Engineer: What is the target?

Analyst: An archaeal NAD(P)H-dependent oxidoreductase subunit E, possibly just one domain of it. Nothing here has been made or assayed; all structures and outcomes are computed.

Engineer: We are working with these sequences.

Target: MSLPEEENRFLDTVLEKASRLDSPILFILHQLQERYGMIKPEHADHVSARLGIPLVRLHAAAEFYEHFTLERRGRYIIRLCRGIVCHGKGSLPILEALKERLGIEDGETTEDGMVTLETASCIGQCDGAPAMMINDVVYRDLTVEGAIAIIDDILKEGGA

Starting minibinder: SAARRRREMRRRMIELMQYIDNEGIFALAEFLFQYKQGKISLEELYEKNLEYGERMKREKEAAQ

Structure prediction before any mutation:
């Protein structure tokens, strides 16, 4: 699958710079993580083809890089806002309810590896406080019950 | 707690990354693969990562 033109240009720049380094794969992985927030499979495929590195090895390296640069992360990553505005509007009871429902602490991942719970000082949703994100989806004006219902839906889908 | 220990080990590994070359990345990825196959525990994974990283740091500093 071809990449968008912007991504192709970025990768060309990164690969050019990497060709002059002792540790090109580490540099490439770092640049991709920095630019896109993760090491996307399609980017790993591109690098594999360009450098002649077996795809399995590069995928393993990328997976390692992500694992060791972040706490072990689930398929669903909850980021609950804990900023001053969200705190004043009741994010703490929501956090406690999520911890109890998931059986984990802030910064941890469920035993089945499906859900990671995180807090952030600001997720840019102060107008909709209390707010959280699950992956790229924003949930605003949360109540304890609303937050639990969202999590229950995710757990049913993941557990089915 | 185990989660706190894992965060500390991860932080140390980030510091050690400057000593990890391409072969090192592949070696560390092999440890992760072994963990995913159930051949080693999560704790062993973090220990192997740190042991490898600390060795690479010592070797690079000795070569300077």
């Amino acid at each position: 699958m071809s990449l968008p033109e912007e991504e192709n240009r970025f990768l060309d720049t990164v690969l050019e710079k990497a060709s002059r380094l002792d540790s090109p794969i580490l540099f490439i992985l770092h640049q991709l993580q920095e630019r896109y927030g993760m090491i996307k499979p399609e980017h790993a495929d591109h690098v594999s083809a360009r450098l002649g590195i077996p795809l399995v090895r590069l995928h393993a390296a990328a997976e390692f890089y992500e694992h060791f640069t972040l706490e072990r992360r689930g398929r669903y990553i909850i980021r609950l806002c804990r900023g001053i505005v969200c705190h004043g509007k009741g994010s703490l009871p929501i956090l406690e309810a999520l911890k109890e429902r998931l059986g984990i602490e802030d910064g941890e991942t469920t035993e089945d590896g499906m859900v990671t719970l995180e807090t952030a000082s600001c997720i840019g949703q102060c107008d909709g406080a209390p707010a959280m994100m699950i992956n790229d989806v924003v949930y605003r004006d949360l109540t304890v019950e609303g937050a639990i219902a969202i999590i229950d839906d995710i757990l049913k889908e993941g557990g089915a | 707690s185990a989660a706190r220990r894992r965060r500390e080990m991860r932080r140390r590994m980030i510091e050690l990354m400057q000593y990890i070359d391409n072969e090192g990345i592949f070696a560390l990825a092999e440890f992760l693969f072994q963990y995913k196959q159930g051949k080693i525990s999560l704790e062993e994974l973090y220990e192997k990562n740190l042991e490898y990283g600390e060795r690479m740091k010592r070797e690079k500093e000795a070569a300077q």

Where is the site?

Analyst: Mainly on the target's helices around Ile25 and Phe64, with neighboring loops. The starting binder has no reliably predicted placement.

Engineer: What comes of R10K in the binder's first helix and F26I in its second?

Analyst: The mutant underperforms in silico, so the starting design remains the incumbent. The swaps keep a positive charge and a hydrophobic side chain, but neither design docks convincingly, so contacts cannot explain the difference.

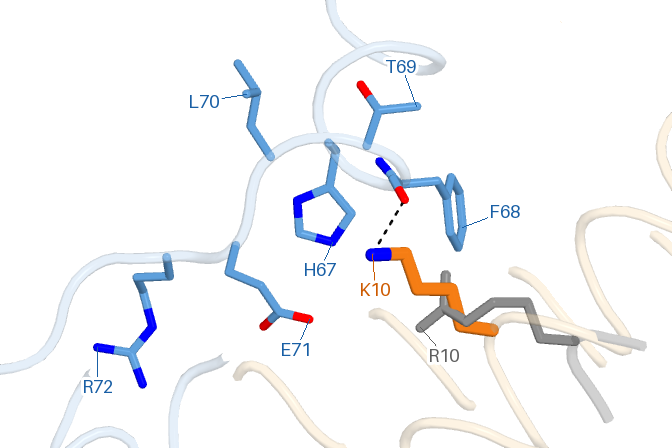
R10K near target His67, Phe68 and Glu71, with the old side chain gray, the new one orange and target residues blue. These views use one predicted model apiece and draw its polar contacts as dashes; the text goes by what most predictions agree on, which may be fewer bonds.

Engineer: And L32Y in the second helix with N49S in the third?

Analyst: The modelled interface improves greatly, making this the incumbent. A definite pose emerges, with binder Tyr32 against target Glu63, Phe64 and His67, and binder Ser49 grazing target Phe64 and Phe68. Tyrosine's ring and hydroxyl plausibly suit this partly aromatic, partly polar patch, though either swap could be responsible.

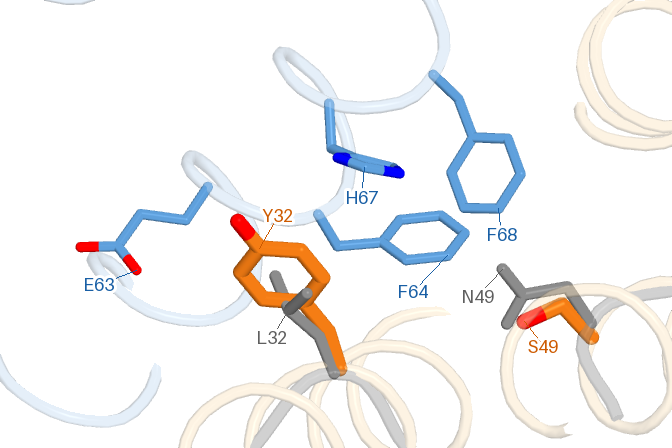
L32Y and N49S with target Glu63, Phe64, His67 and Phe68, the old binder overlaid on the new pose.

Engineer: How about R10V with F26G?

Analyst: The pair is predicted to destabilize the complex severely. In the incumbent, binder Arg10 lies against target Phe68 and forms a salt bridge with Glu71, while binder Phe26 covers target Ile25, Ile53, Arg57 and Ala61. Valine has no charge, and glycine has no side chain and favors helices poorly, which may be why the pose becomes uncertain.

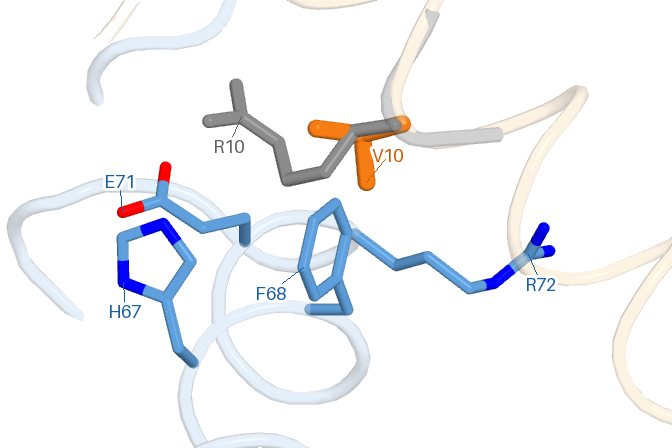
R10V overlaid on the earlier design's pose, near target His67, Phe68, Glu71 and Arg72.

Engineer: What about I25L in the second helix and E43D in the third?

Analyst: This mutant outperforms in silico and becomes the incumbent. Binder Leu25 keeps isoleucine's contacts with target Ile25, Leu26 and Phe64, and adds Ala61. Branching farther from the backbone may fit this hydrophobic patch better. Binder position 43 makes no lasting contact either way, though its contribution cannot be excluded.

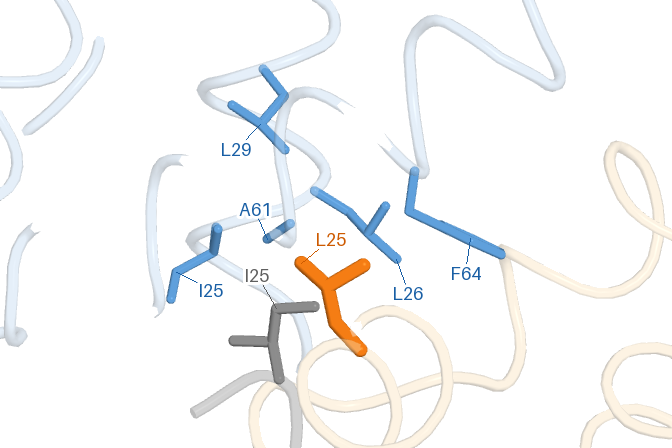
I25L among target Ile25, Leu26, Leu29, Ala61 and Phe64.

Engineer: S1K at the binder's N-terminus, with L28M in the second helix?

Analyst: That is computed to be unfavorable. Binder Lys1 loses serine's faint touch on target Glu105, and binder Met28 meets target Phe64 just as leucine does. Such small differences leave the result largely unexplained.

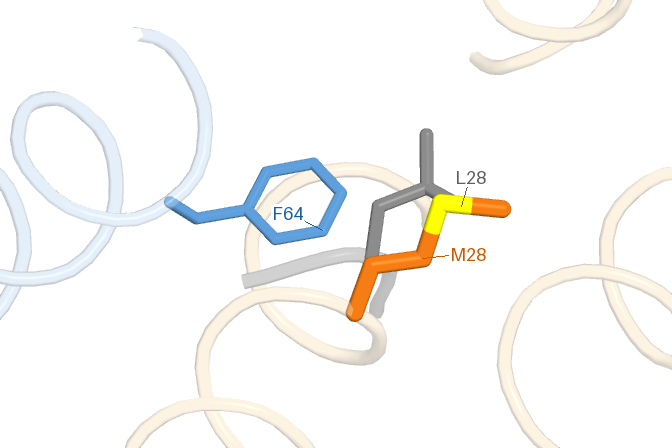
L28M beside target Phe64.

Engineer: What happens with Y32H and S49Y?

Analyst: The modelled interface deteriorates sharply, and the binder has no dependable placement. Histidine offers less surface than tyrosine to target Glu63, Phe64 and His67, while a bulky ring replacing serine might crowd target Phe64 and Phe68. Either could be the cause.

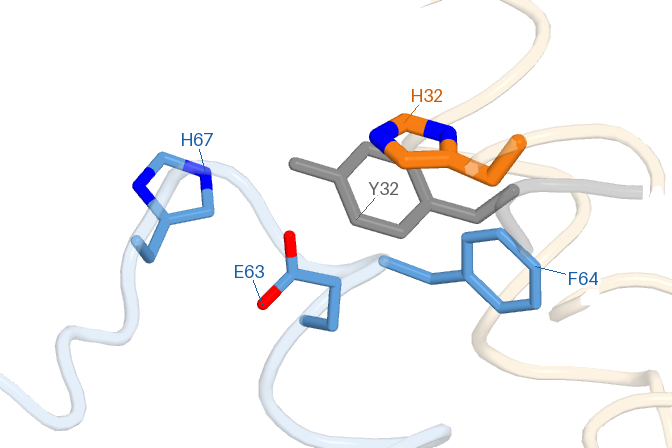
Y32H with target Glu63, Phe64 and His67.

Engineer: And S1T with D21H, in the loop before the second helix?

Analyst: They underperform in silico. Before and after, binder position 1 only skims target Glu105, and binder position 21 skims target Asp22 and Ser23. The contacts offer no explanation.

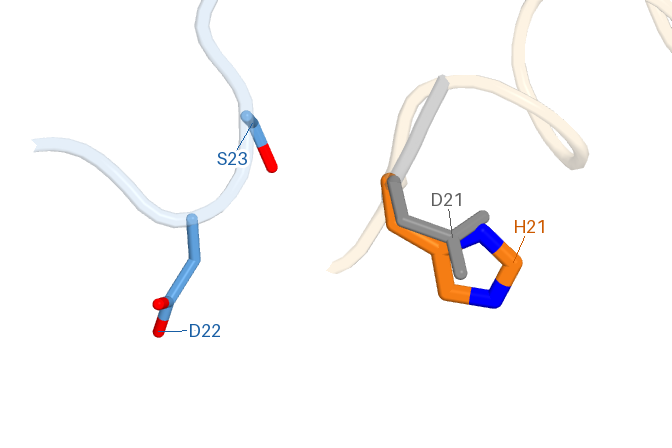
D21H near target Asp22 and Ser23.

Engineer: How do S49P and K60N, both in the third helix, fare?

Analyst: They are predicted to destabilize the complex. Binder Pro49 sits more fully against target Phe64 and Phe68, and new contacts appear elsewhere. However, binder Asn60 loses lysine's salt bridge to target Asp22, and binder Ile20 leaves target Leu26. Those losses, or proline's disruption of helical hydrogen bonding, may outweigh the gains.

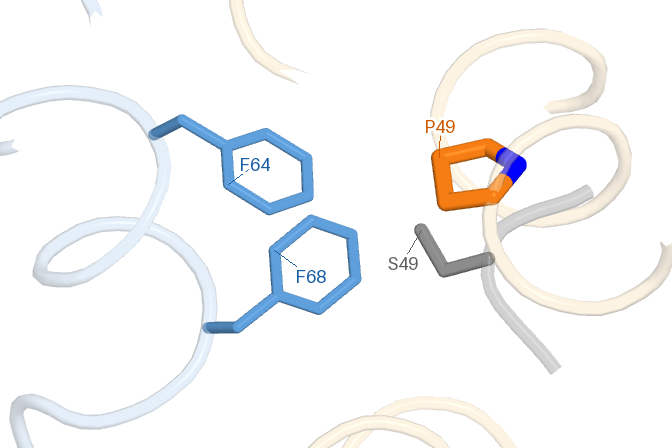
S49P beside target Phe64 and Phe68.

Engineer: M17F in the first helix, with A27E in the second?

Analyst: The combination is computed to be favorable and takes over as incumbent. Binder Phe17 retains methionine's contacts with target Leu26, Phe64 and Tyr65, but gives up Phe68. A rigid ring may fit these hydrophobic neighbors better. Binder Glu27, like the alanine before it, has no persistent partner on the target, but could help indirectly.

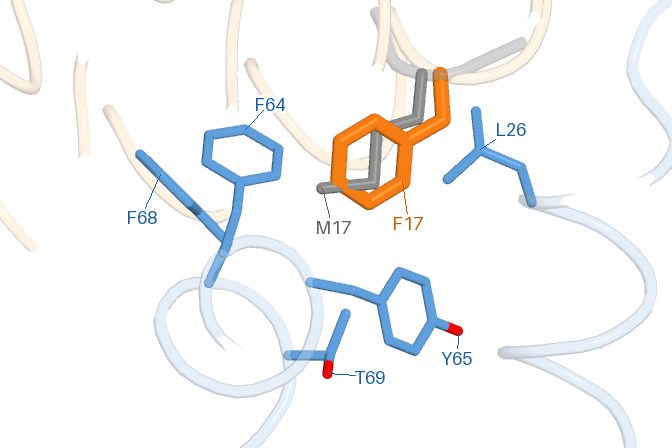
M17F among target Leu26, Phe64, Tyr65, Phe68 and Thr69.

Engineer: What of R10M with L25A?

Analyst: This mutant underperforms by a wide margin in silico. Binder Met10 keeps target Phe68 and adds Thr69, but binder Ala25 falls short of target Ala61 and Phe64, probably leaving a gap. Binder Ile14 also loses target Phe68, and binder Tyr46 loses its hydrogen bond to target His67.

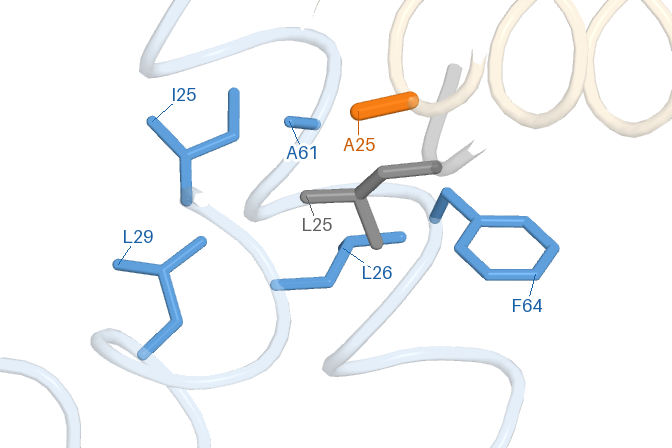
L25A with target Ile25, Leu26, Leu29, Ala61 and Phe64.

Engineer: And N22W, early in the second helix, with L25I?

Analyst: The modelled interface deteriorates greatly. Binder Asn22 touches target Pro24 and Ile25 and hydrogen-bonds to the latter's backbone. Tryptophan reaches target Ile53 but gives up Pro24 and that bond, while the binder's restored Ile25 misses target Phe64. Binder Ile14, Phe26 and Tyr46 lose interactions too, suggesting a wider shift.

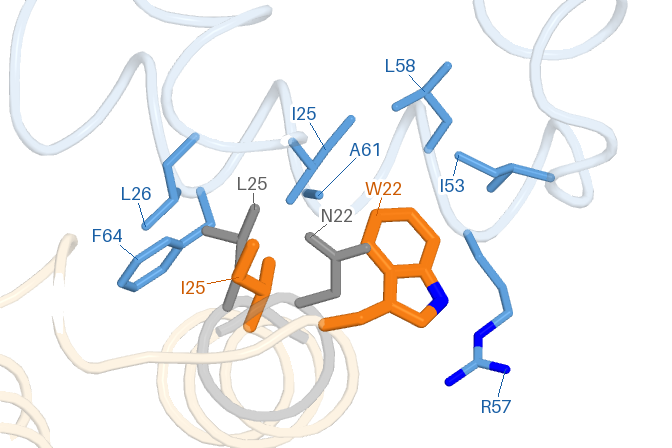
L25I and N22W near target Ile25, Leu26, Ile53, Ala61 and Phe64.

Engineer: What do I14V, in the first helix, and F26M do?

Analyst: Together they are computed to be unfavorable. Binder Val14 preserves isoleucine's contacts with target Phe68 and Thr69. Binder Met26 keeps target Arg57 but loses Ile25 and Ile53, suggesting that a slim chain covers this surface less well than a ring.

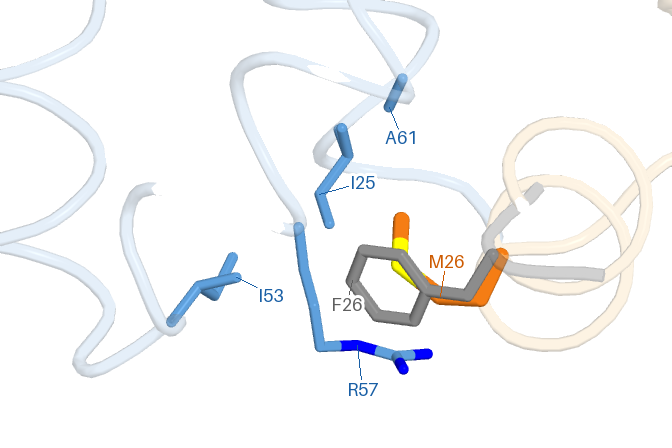
F26M with target Ile25, Ile53, Arg57 and Ala61.

Engineer: L28I, with L45F in the third helix?

Analyst: They are predicted to destabilize the complex substantially. Binder position 28 still meets target Phe64. Binder Leu45 only brushes target His67, whereas phenylalanine rests on target Phe64 and Phe68. Binder Arg10 and Tyr32 gain hydrogen bonds, but Tyr32 leaves target Glu63, binder Ile14 leaves target Thr69, and binder Tyr46 loses its bond to target His67. The added bulk may displace its neighbors.

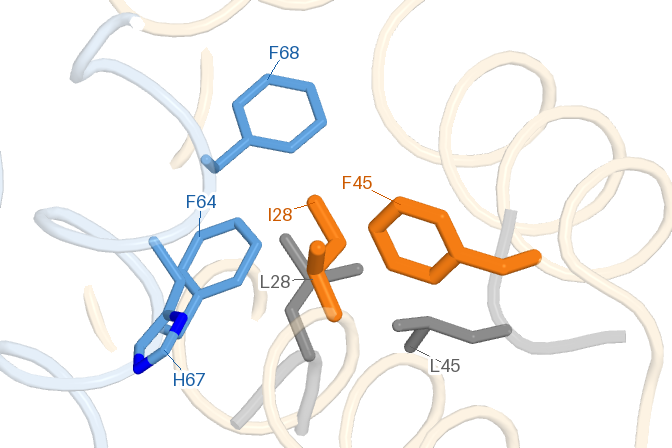
L45F and L28I beside target Phe64, His67 and Phe68.

Engineer: How about I14V with F33L in the second helix?

Analyst: The modelled interface improves, and this mutant becomes the incumbent. Binder Val14 keeps target Phe68 but not Thr69. Binder Leu33 settles against target Ala60, where phenylalanine has no stable contact, and binder Phe26 picks up target Ala61. The smaller leucine may let the helix sit closer. I14V now appears in both a gain and a loss, so its own effect is unclear.

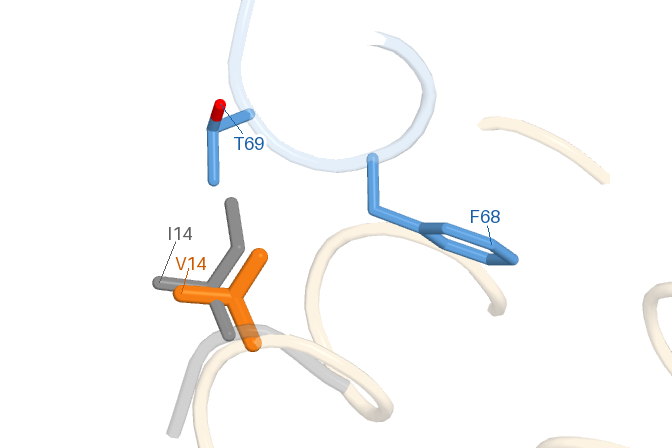
I14V near target Phe68 and Thr69.

Engineer: And R4F in the first helix with L28I?

Analyst: The pair underperforms in silico. Binder Arg4 lies along target Glu105 and forms a salt bridge with it, while uncharged phenylalanine finds no partner. Binder Ile28 keeps target Phe64, and binder Met13 gains it. The lost charge pair is a plausible cause, although L28I features in another setback too.

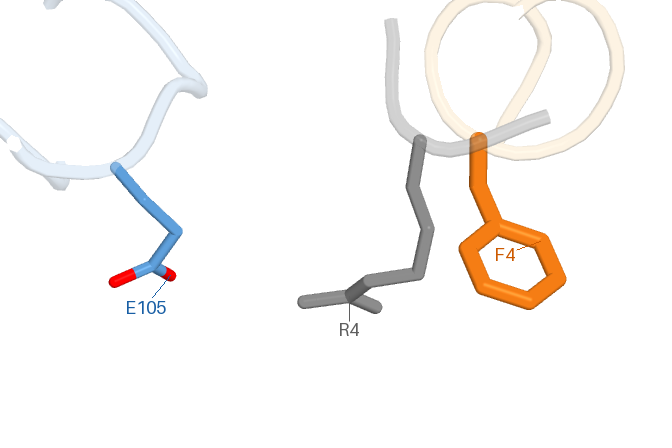
R4F beside target Glu105.

Engineer: What about V14A with F26P?

Analyst: That is computed to be highly unfavorable, with no trustworthy pose. Alanine offers target Phe68 less surface than valine. Proline removes the ring covering target Ile25, Ile53, Arg57 and Ala61, and may distort the second helix.

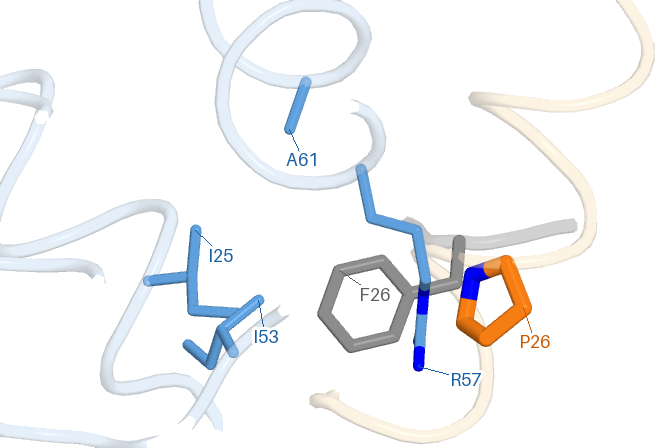
F26P with target Ile25, Ile53, Arg57 and Ala61.

Engineer: Which design comes out best?

Analyst: The incumbent carrying I14V, M17F, I25L, A27E, L32Y, F33L, E43D and N49S. It far outperforms the start in silico, and its interface is predicted with confidence.

Its sequence: SAARRRREMRRRMVELFQYIDNEGLFELAEFYLQYKQGKISLDELYEKSLEYGERMKREKEAAQ

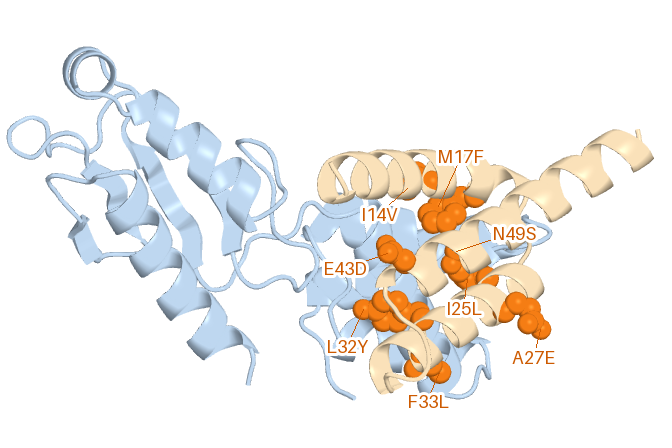
The final complex, with the target pale blue, the binder pale orange and side chains that differ from the start as orange spheres.

Engineer: So what does this target want from a binder?

Analyst: The predictions favor a hydrophobic center with polar partners around it, though paired swaps make each preference an inference. Binder Phe17 and Leu25 share target Leu26 and Phe64, and binder Leu28 also meets Phe64. Binder position 26 appears to need a ring across target Ile25, Ile53 and Arg57. Valine or isoleucine at binder position 14 covers target Phe68, and leucine at 33 suits target Ala60.

Around that center, the models favor binder Tyr32 and Tyr46 at target His67, and binder Asn22 bonding to the backbone of target Ile25. Positive charge complements the acidic rim: binder Arg4, Arg6, Arg7 and Lys36 pair with target Glu105, Glu111, Glu108 and Glu63, respectively.

The predictions argue against shrinking binder positions 25 and 26, putting large aromatics at 22, 45 or 49, introducing glycine or proline into helices, and giving up salt bridges. Extra contact at one position can come with losses across the rest of the interface.